# Substitutions in a minibinder against a Rhodothermales thioesterase

The target is a thioesterase from Rhodothermales, and the starting design is a 75-residue minibinder.

Target sequence: MPEPLYTARLAVRWSDMDELGHVNNAVYQTYFEQARIELFERWAGDGEAWPGAPETGPVLVAVEAQFKKPVVYPATVVVRLTAGEAGRTSLPLDCELTIEGDEGTVYATARTVLVWIDRATGRAVRLPDAIRQRLASG

Starting design: SKSKDLAEWNKGNLTAILSLNYDEKSDEEWYQLMISKRLPSGEPQLIFANEVDAKDDKEAKAKALKIALEQFAKQ

The predicted pose of the binder on its target:
Amino acid sequence: MPEPLYTARLAVRWSDMDELGHVNNAVYQTYFEQARIELFERWAGDGEAWPGAPETGPVLVAVEAQFKKPVVYPATVVVRLTAGEAGRTSLPLDCELTIEGDEGTVYATARTVLVWIDRATGRAVRLPDAIRQRLASG
Amino acid sequence: SKSKDLAEWNKGNLTAILSLNYDEKSDEEWYQLMISKRLPSGEPQLIFANEVDAKDDKEAKAKALKIALEQFAKQ
Repeated sequence: MPEPLYTARLAVRWSDMDELGHVNNAVYQTYFEQARIELFERWAGDGEAWPGAPETGPVLVAVEAQFKKPVVYPATVVVRLTAGEAGRTSLPLDCELTIEGDEGTVYATARTVLVWIDRATGRAVRLPDAIRQRLASG
Repeated sequence: SKSKDLAEWNKGNLTAILSLNYDEKSDEEWYQLMISKRLPSGEPQLIFANEVDAKDDKEAKAKALKIALEQFAKQ
């Protein structure tokens, strides 16, 4: 896996598990989402929730996830984000989920595609310069 | 930035719009296909967005229509 853009560490809550004793598959999406939010907050300027705020912002338009091994409470999930090839308006992000103390084992993956839009019109816009600068500096 | 709608296709609650977009800062122009699904609430949900690589409007419309039909079939 290439060097990640960001690594999030998120505590699994007991309530994340379903009645079968494993984290519900839907909850994995919340871990991926939280990691993206943290990345965008880090990339944004002071007081902004994401690059291009408030006039523009990301919309998730594609998610492909694979759930390879069940996560069980107690645990801390480690979500590593890497960028795919950015388009004019789009940013692919690959997510890899592992567990603290077991980082050699992939528990889940996701491929996501985010598109920046004008929030007033819903029209696609060019990725903010801040994102392009971060991707270039690696 | 500016956009001009070139074509619109509809099937049930799905709407595909092809536009010609222009970003003044970078002086970049591109064709953009956006596909949305109208939810029961009436709110639109974006389900597809990508640029269309084409030399002119005619080619863009042909390529975008093909993509839109493929996406409509998946829903």

All structures and outcomes here come from a structural model, so they are plausible predictions that no measurement has checked.

The binder lays its strands against target loops carrying Arg88, Arg123 and Arg126, and meets these arginines with Asp5, Glu28 and Glu51. On its third strand, Trp30 rests against target Arg88, Thr89 and Val125, while Gln32 and Met34 cover target Ala124. On its fourth, Leu46 and Ala49 sit on a hydrophobic patch formed by target Val59, Val61 and Val115. Each design is made from the best one so far, called the template.

## 1. S19A

Binder Ser19, on the second strand, only grazes target Arg123. With alanine there, computed binding is essentially unchanged, and the starting design remains the template. Ala19 grazes the same arginine, suggesting that the hydroxyl adds little here. Contacts appear elsewhere, including a salt bridge from binder Lys25 to target Asp129, without a net benefit.

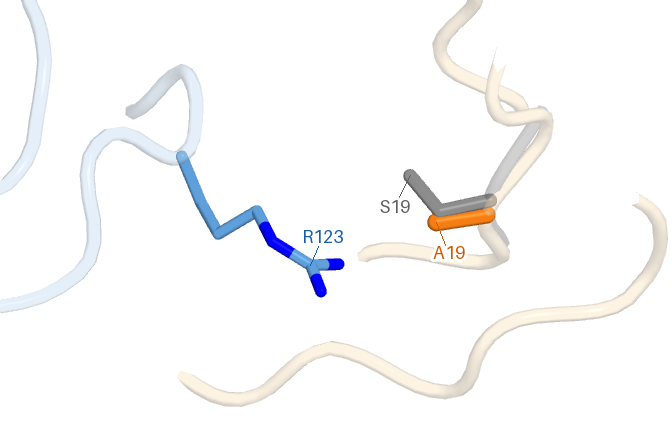
S19A beside target Arg123, with the old side chain in gray, the new one in orange and the target in blue. These views use one predicted model apiece and draw its polar contacts as dashes; only those that persist from model to model count as bonds in the text.

## 2. N21S

Binder Asn21, also on the second strand, hydrogen-bonds to the backbone of target Ala124. Predicted affinity rises with serine, and N21S enters the template. Ser21 has no lasting contact of its own, but binder Ser19 and Met34 now engage target Arg123, and binder Trp30 reaches target Arg126. The shorter side chain may let its neighbours settle closer.

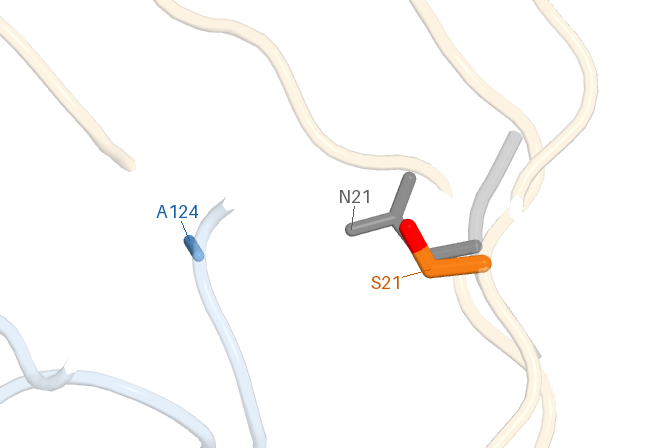
N21S next to target Ala124.

## 3. W30Y/Q32F/F48W

In the template, Trp30 lies against target Arg88, Thr89, Val125 and Arg126, Gln32 covers target Ala124, and Phe48 brushes target Val61. The predicted loss is large, and the design is dropped. The model cannot place this binder reliably, so no contacts show which aromatic substitution is responsible.

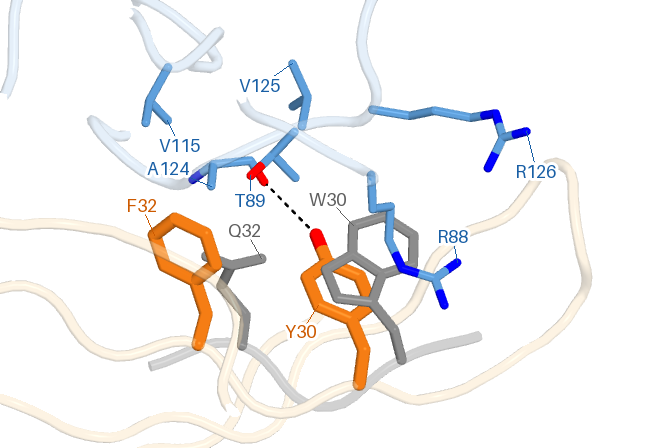
W30Y and Q32F among target Arg88, Thr89, Val115, Ala124, Val125 and Arg126.

## 4. S19D/D23Y/E28R

Binder Ser19 hydrogen-bonds to target Arg123, Asp23 leans on target Arg126, and Glu28 pairs with target Arg88 and Arg126. Computed binding goes down sharply, so the template stays. No trustworthy pose emerges. Repulsion between the new Arg28 and the target arginines is plausible, though the other substitutions may contribute.

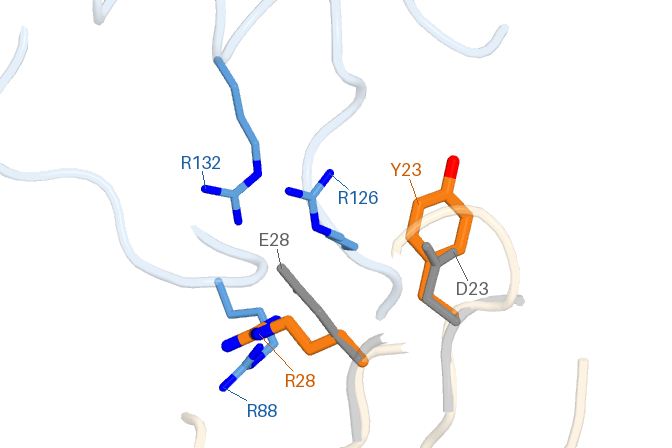
E28R and D23Y, laid onto the template's pose, near target Arg88, Arg126 and Arg132.

## 5. M34Q

Binder Met34, on the third strand, rests against target Arg123 and Ala124. The glutamine design is predicted to bind better and becomes the template. Gln34 keeps the contact with Arg123 and hydrogen-bonds to the backbone of target Gly122 and Ala124. Its amide probably satisfies exposed polar groups in this loop while retaining a reach similar to methionine's.

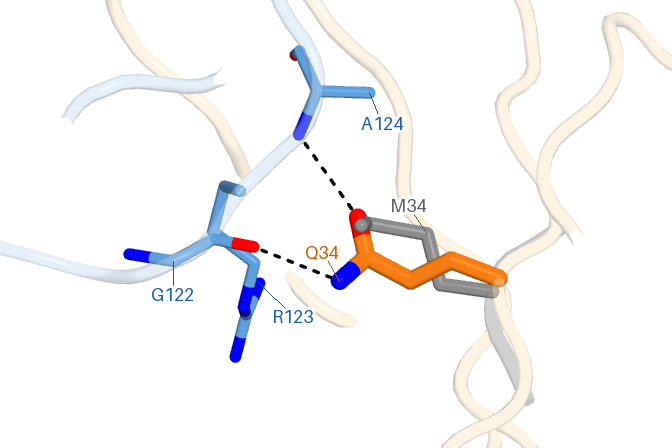
M34Q alongside target Gly122, Arg123 and Ala124.

## 6. S1T/F48L/E51N

Binder Ser1 and Phe48 lightly touch target Val125 and Val61, respectively, while Glu51 forms a salt bridge with target Arg88. Predicted affinity falls steeply, and nothing is kept. Thr1 gains contact with target Val125 and the Arg126 backbone, but Leu48 has no stable partner and Asn51 scarcely reaches Arg88. The lost charge pair is a likely cause, although it is not tested alone.

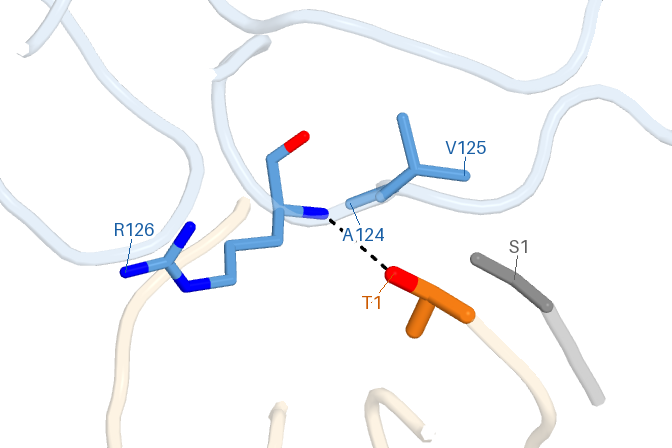
S1T near target Ala124, Val125 and Arg126.

## 7. E43K

Binder Glu43, on the fourth strand, has no persistent contact with the target. Reversing its charge leaves predicted affinity about level, and the template is unchanged. Lys43 finds no partner either, which probably explains the tolerance.

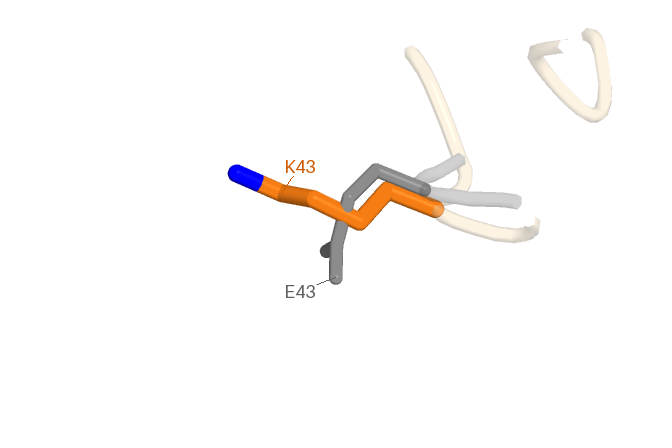
E43K, with no target residue near enough to be drawn.

## 8. W30Y

Binder Trp30 spans target Arg88, Thr89 and Arg126 in the current template. Tyrosine is predicted to destabilize the complex greatly, so tryptophan stays. Tyr30 retains only Arg88, and binder Ser26 and Glu28 lose hold of target Arg126. New salt bridges from binder Asp23 to both arginines do not make up for this. The broad indole seems to organize a surface that the smaller ring cannot cover.

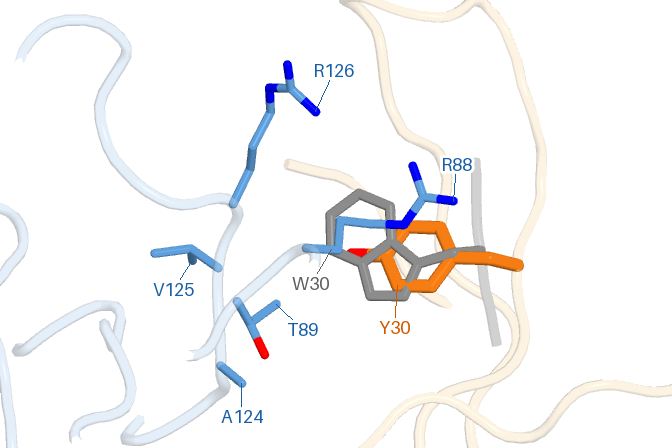
W30Y amid target Arg88, Thr89, Ala124, Val125 and Arg126.

## 9. D5I

Binder Asp5, on the first strand, forms a salt bridge with target Arg123. Isoleucine brings a large predicted loss and is discarded. Ile5 does not engage the target, and binder Trp30 also slips away from target Arg126. The charge pair appears important, and a hydrocarbon side chain cannot supply it.

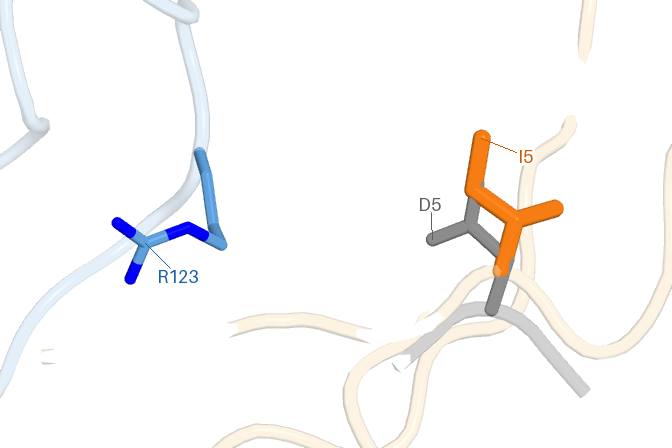
D5I opposite target Arg123.

## 10. L14I/L20K/Q32E

Binder Leu14 and Leu20 have no regular target partners, while Gln32 sits on target Ala124. Computed binding goes down, and the template is retained. Ile14 and Lys20 remain unengaged, and Glu32 keeps Ala124 while adding a hydrogen bond to target Thr89. These contacts do not explain the loss.

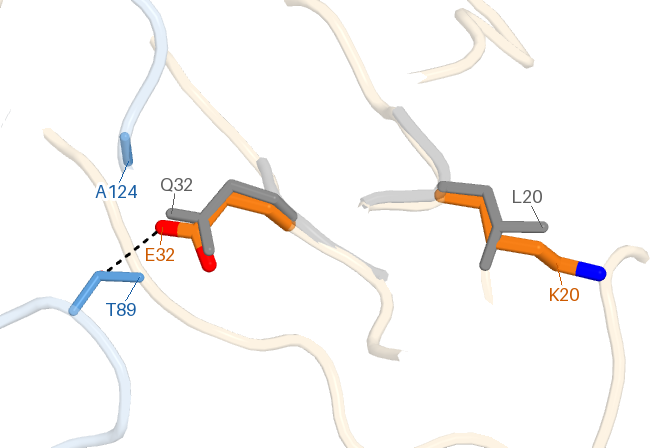
Q32E and L20K, shown with target Thr89 and Ala124.

## 11. K25R/E28I/E51K

Binder Lys25 lies in a loop with no firm contact in this template. Glu28 pairs with target Arg88 and Arg126, and Glu51 with Arg88. The design is predicted to bind far worse and is set aside. Its placement is uncertain, but removing both acidic partners of Arg88 and putting a lysine nearby probably spoils the charge match.

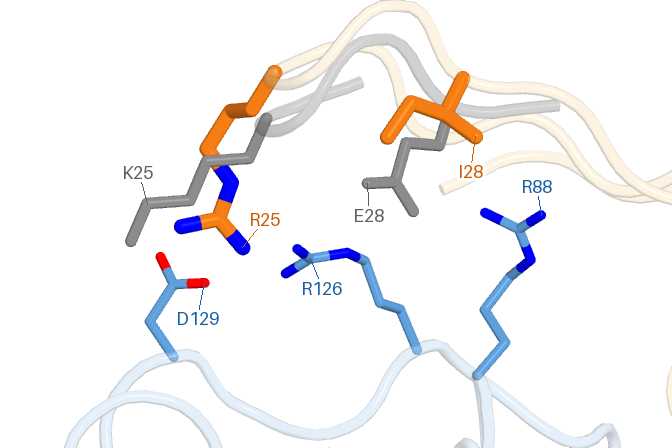
E28I and K25R, superposed on the template's pose, with target Arg88, Arg126 and Asp129.

## 12. Q34Y

Binder Gln34 hydrogen-bonds to the backbone of target Gly122 and Ala124 and lies along target Arg123. With tyrosine, predicted affinity falls a long way, so glutamine remains. Tyr34 still touches Arg123 and bonds to Ala124, but the Gly122 bond is gone. Methionine lacks that bond too, so the bulk of the rigid ring may be an added cost.

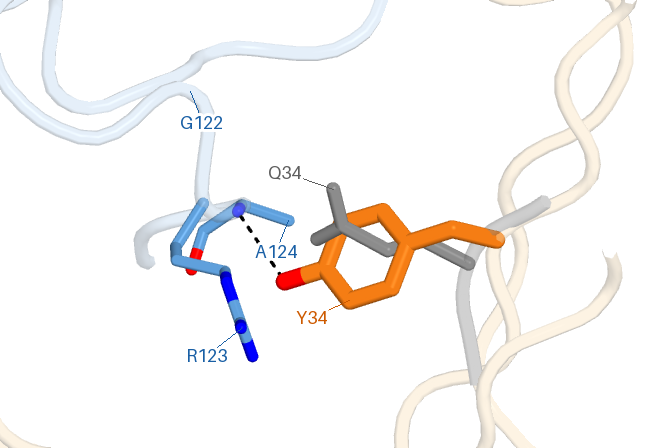
Q34Y beside target Gly122, Arg123 and Ala124.

## 13. S19A/E43K/N50K

Binder Ser19 only skims target Arg123 in this template, and Glu43 and Asn50 on the fourth strand make no lasting target contact. The result is a predicted gain, and all three substitutions join the template. Ala19 still skims Arg123 and neither lysine engages the target, so the contacts offer no explanation. S19A and E43K are each neutral in earlier designs, which leaves open whether N50K or the combination is responsible.

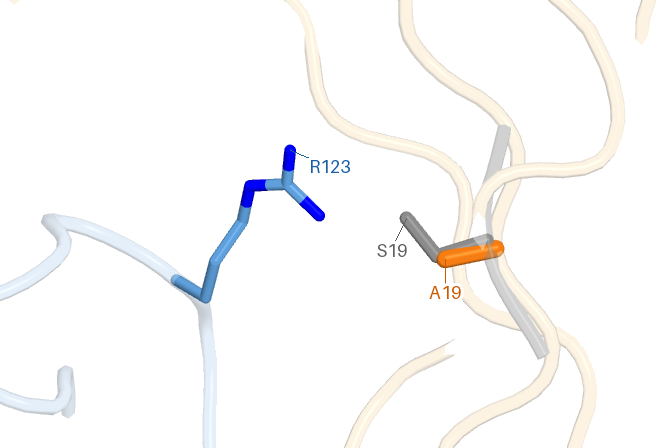
S19A with target Arg123.

## 14. K2I/W9F/Q34D

Binder Lys2 and Trp9, on the first strand, lack stable target contacts, whereas Gln34 holds the backbone of target Gly122 and Ala124. This design is predicted to bind worse and is not carried forward. Ile2 and Phe9 gain no partners. Asp34 forms a salt bridge with target Arg123 and keeps the Ala124 bond, but loses Gly122. Aspartate is shorter and has no side-chain hydrogen-bond donor, which may matter, though its effect is not isolated.

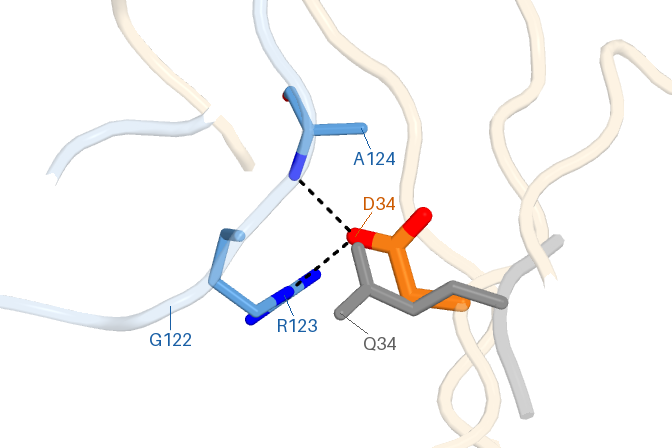
Q34D near target Gly122, Arg123 and Ala124.

## 15. S1A

Ser1, at the binder's amino terminus, makes glancing contact with target Val125. Computed binding holds about steady with alanine, and the template keeps serine. Ala1 touches Val125 just as lightly, so the hydroxyl seems dispensable.

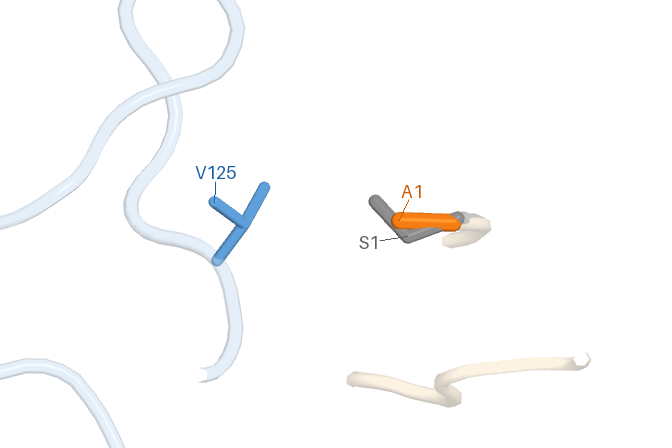
S1A next to target Val125.

## 16. Q32E/Q34I/F48L

Binder Gln32 covers target Ala124, Gln34 bonds to the backbone of the same loop, and Phe48 brushes target Val61. Together the substitutions are predicted to destabilize the complex severely, and none is adopted. The model gives no dependable arrangement. Isoleucine cannot make the side-chain hydrogen bonds of Gln34, but Q32E and F48L also occur in other designs with predicted losses, so the cause is unresolved.

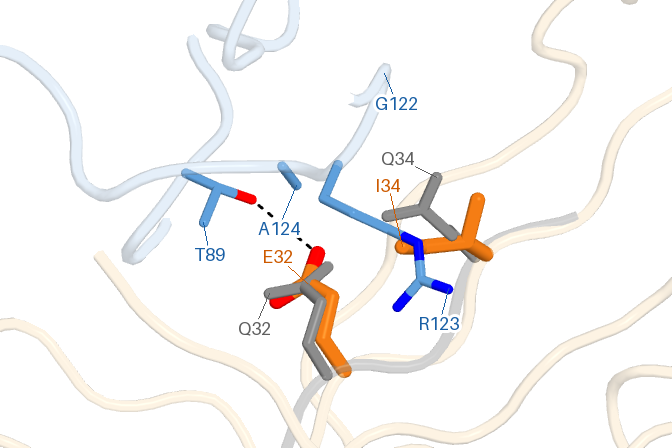
Q34I and Q32E with target Thr89, Gly122, Arg123 and Ala124.

## 17. D5Q/E28Q/W30E

Binder Asp5 pairs with target Arg123, and Glu28 with target Arg88 and Arg126. Trp30 lies across the latter two arginines and target Thr89 and Val125. Computed binding drops heavily, and the template stands. The pose is too uncertain to read, but the result fits the losses predicted when Asp5 or Trp30 is replaced alone.

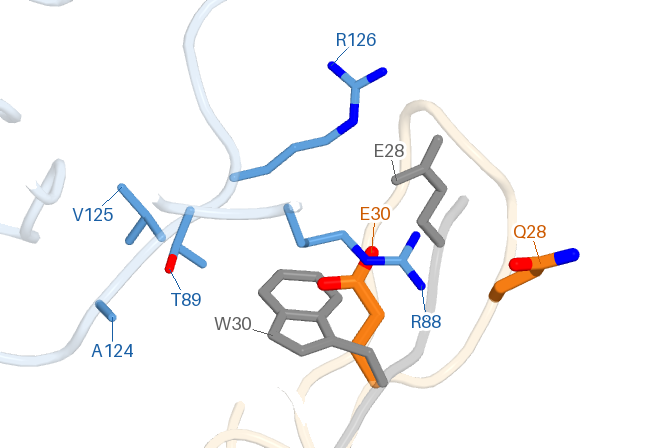
W30E and E28Q, placed on the template's pose, among target Arg88, Thr89, Ala124, Val125 and Arg126.

## 18. S3T

Binder Ser3, on the first strand, just reaches target Arg123. Threonine makes no appreciable difference to predicted affinity and is not retained. Thr3 does hydrogen-bond to Arg123, but an exposed bond may gain little over the bonds to water that it replaces.

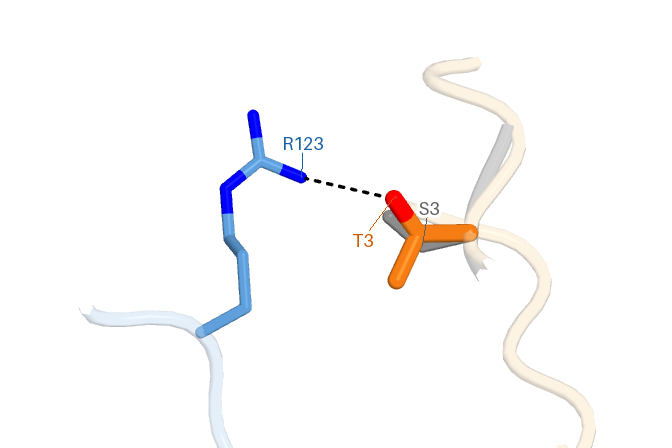
S3T beside target Arg123.

## The final design

The best design overall is design 13: SKSKDLAEWNKGNLTAILALSYDEKSDEEWYQLQISKRLPSGKPQLIFAKEVDAKDDKEAKAKALKIALEQFAKQ

It carries S19A/N21S/M34Q/E43K/N50K and is predicted to bind far better than the start, with a confidently modelled interface. The original salt bridges persist alongside the backbone hydrogen bonds made by Gln34. Binder Ile17 also rests on target Arg123, and binder Lys25 pairs with target Asp129.

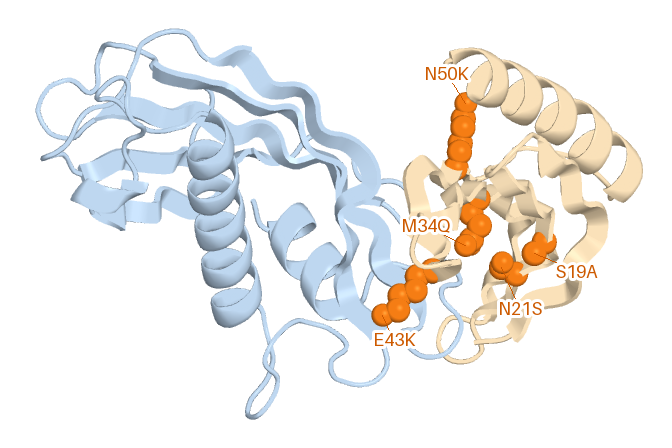
The whole final complex, with the target in pale blue, the binder in pale orange and side chains that differ from the start as orange spheres.

## What this target wants from a binder

The predictions favor acidic side chains facing the target's arginines: binder Asp5 for Arg123, Glu28 for Arg88 and Arg126, and Glu51 for Arg88. The evidence is most direct for Asp5, since the glutamates change only in combinations. Binder position 30 is best served by tryptophan's broad ring, for which even tyrosine is a poor replacement.

At binder position 34, the model prefers glutamine, whose flexible amide reaches the backbone of both target Gly122 and Ala124. At position 21, small serine does better than asparagine. Binder Leu46 and Ala49 provide hydrophobic cover for the target's valine patch, although neither is varied.

The predictions argue against removing or reversing the arginine-facing charges, shrinking Trp30, or putting tyrosine in place of Gln34. Lysine is accommodated at binder positions 43 and 50, which do not engage the target. An extra hydrogen bond or salt bridge is no guarantee of a predicted gain, especially when an existing contact is given up for it.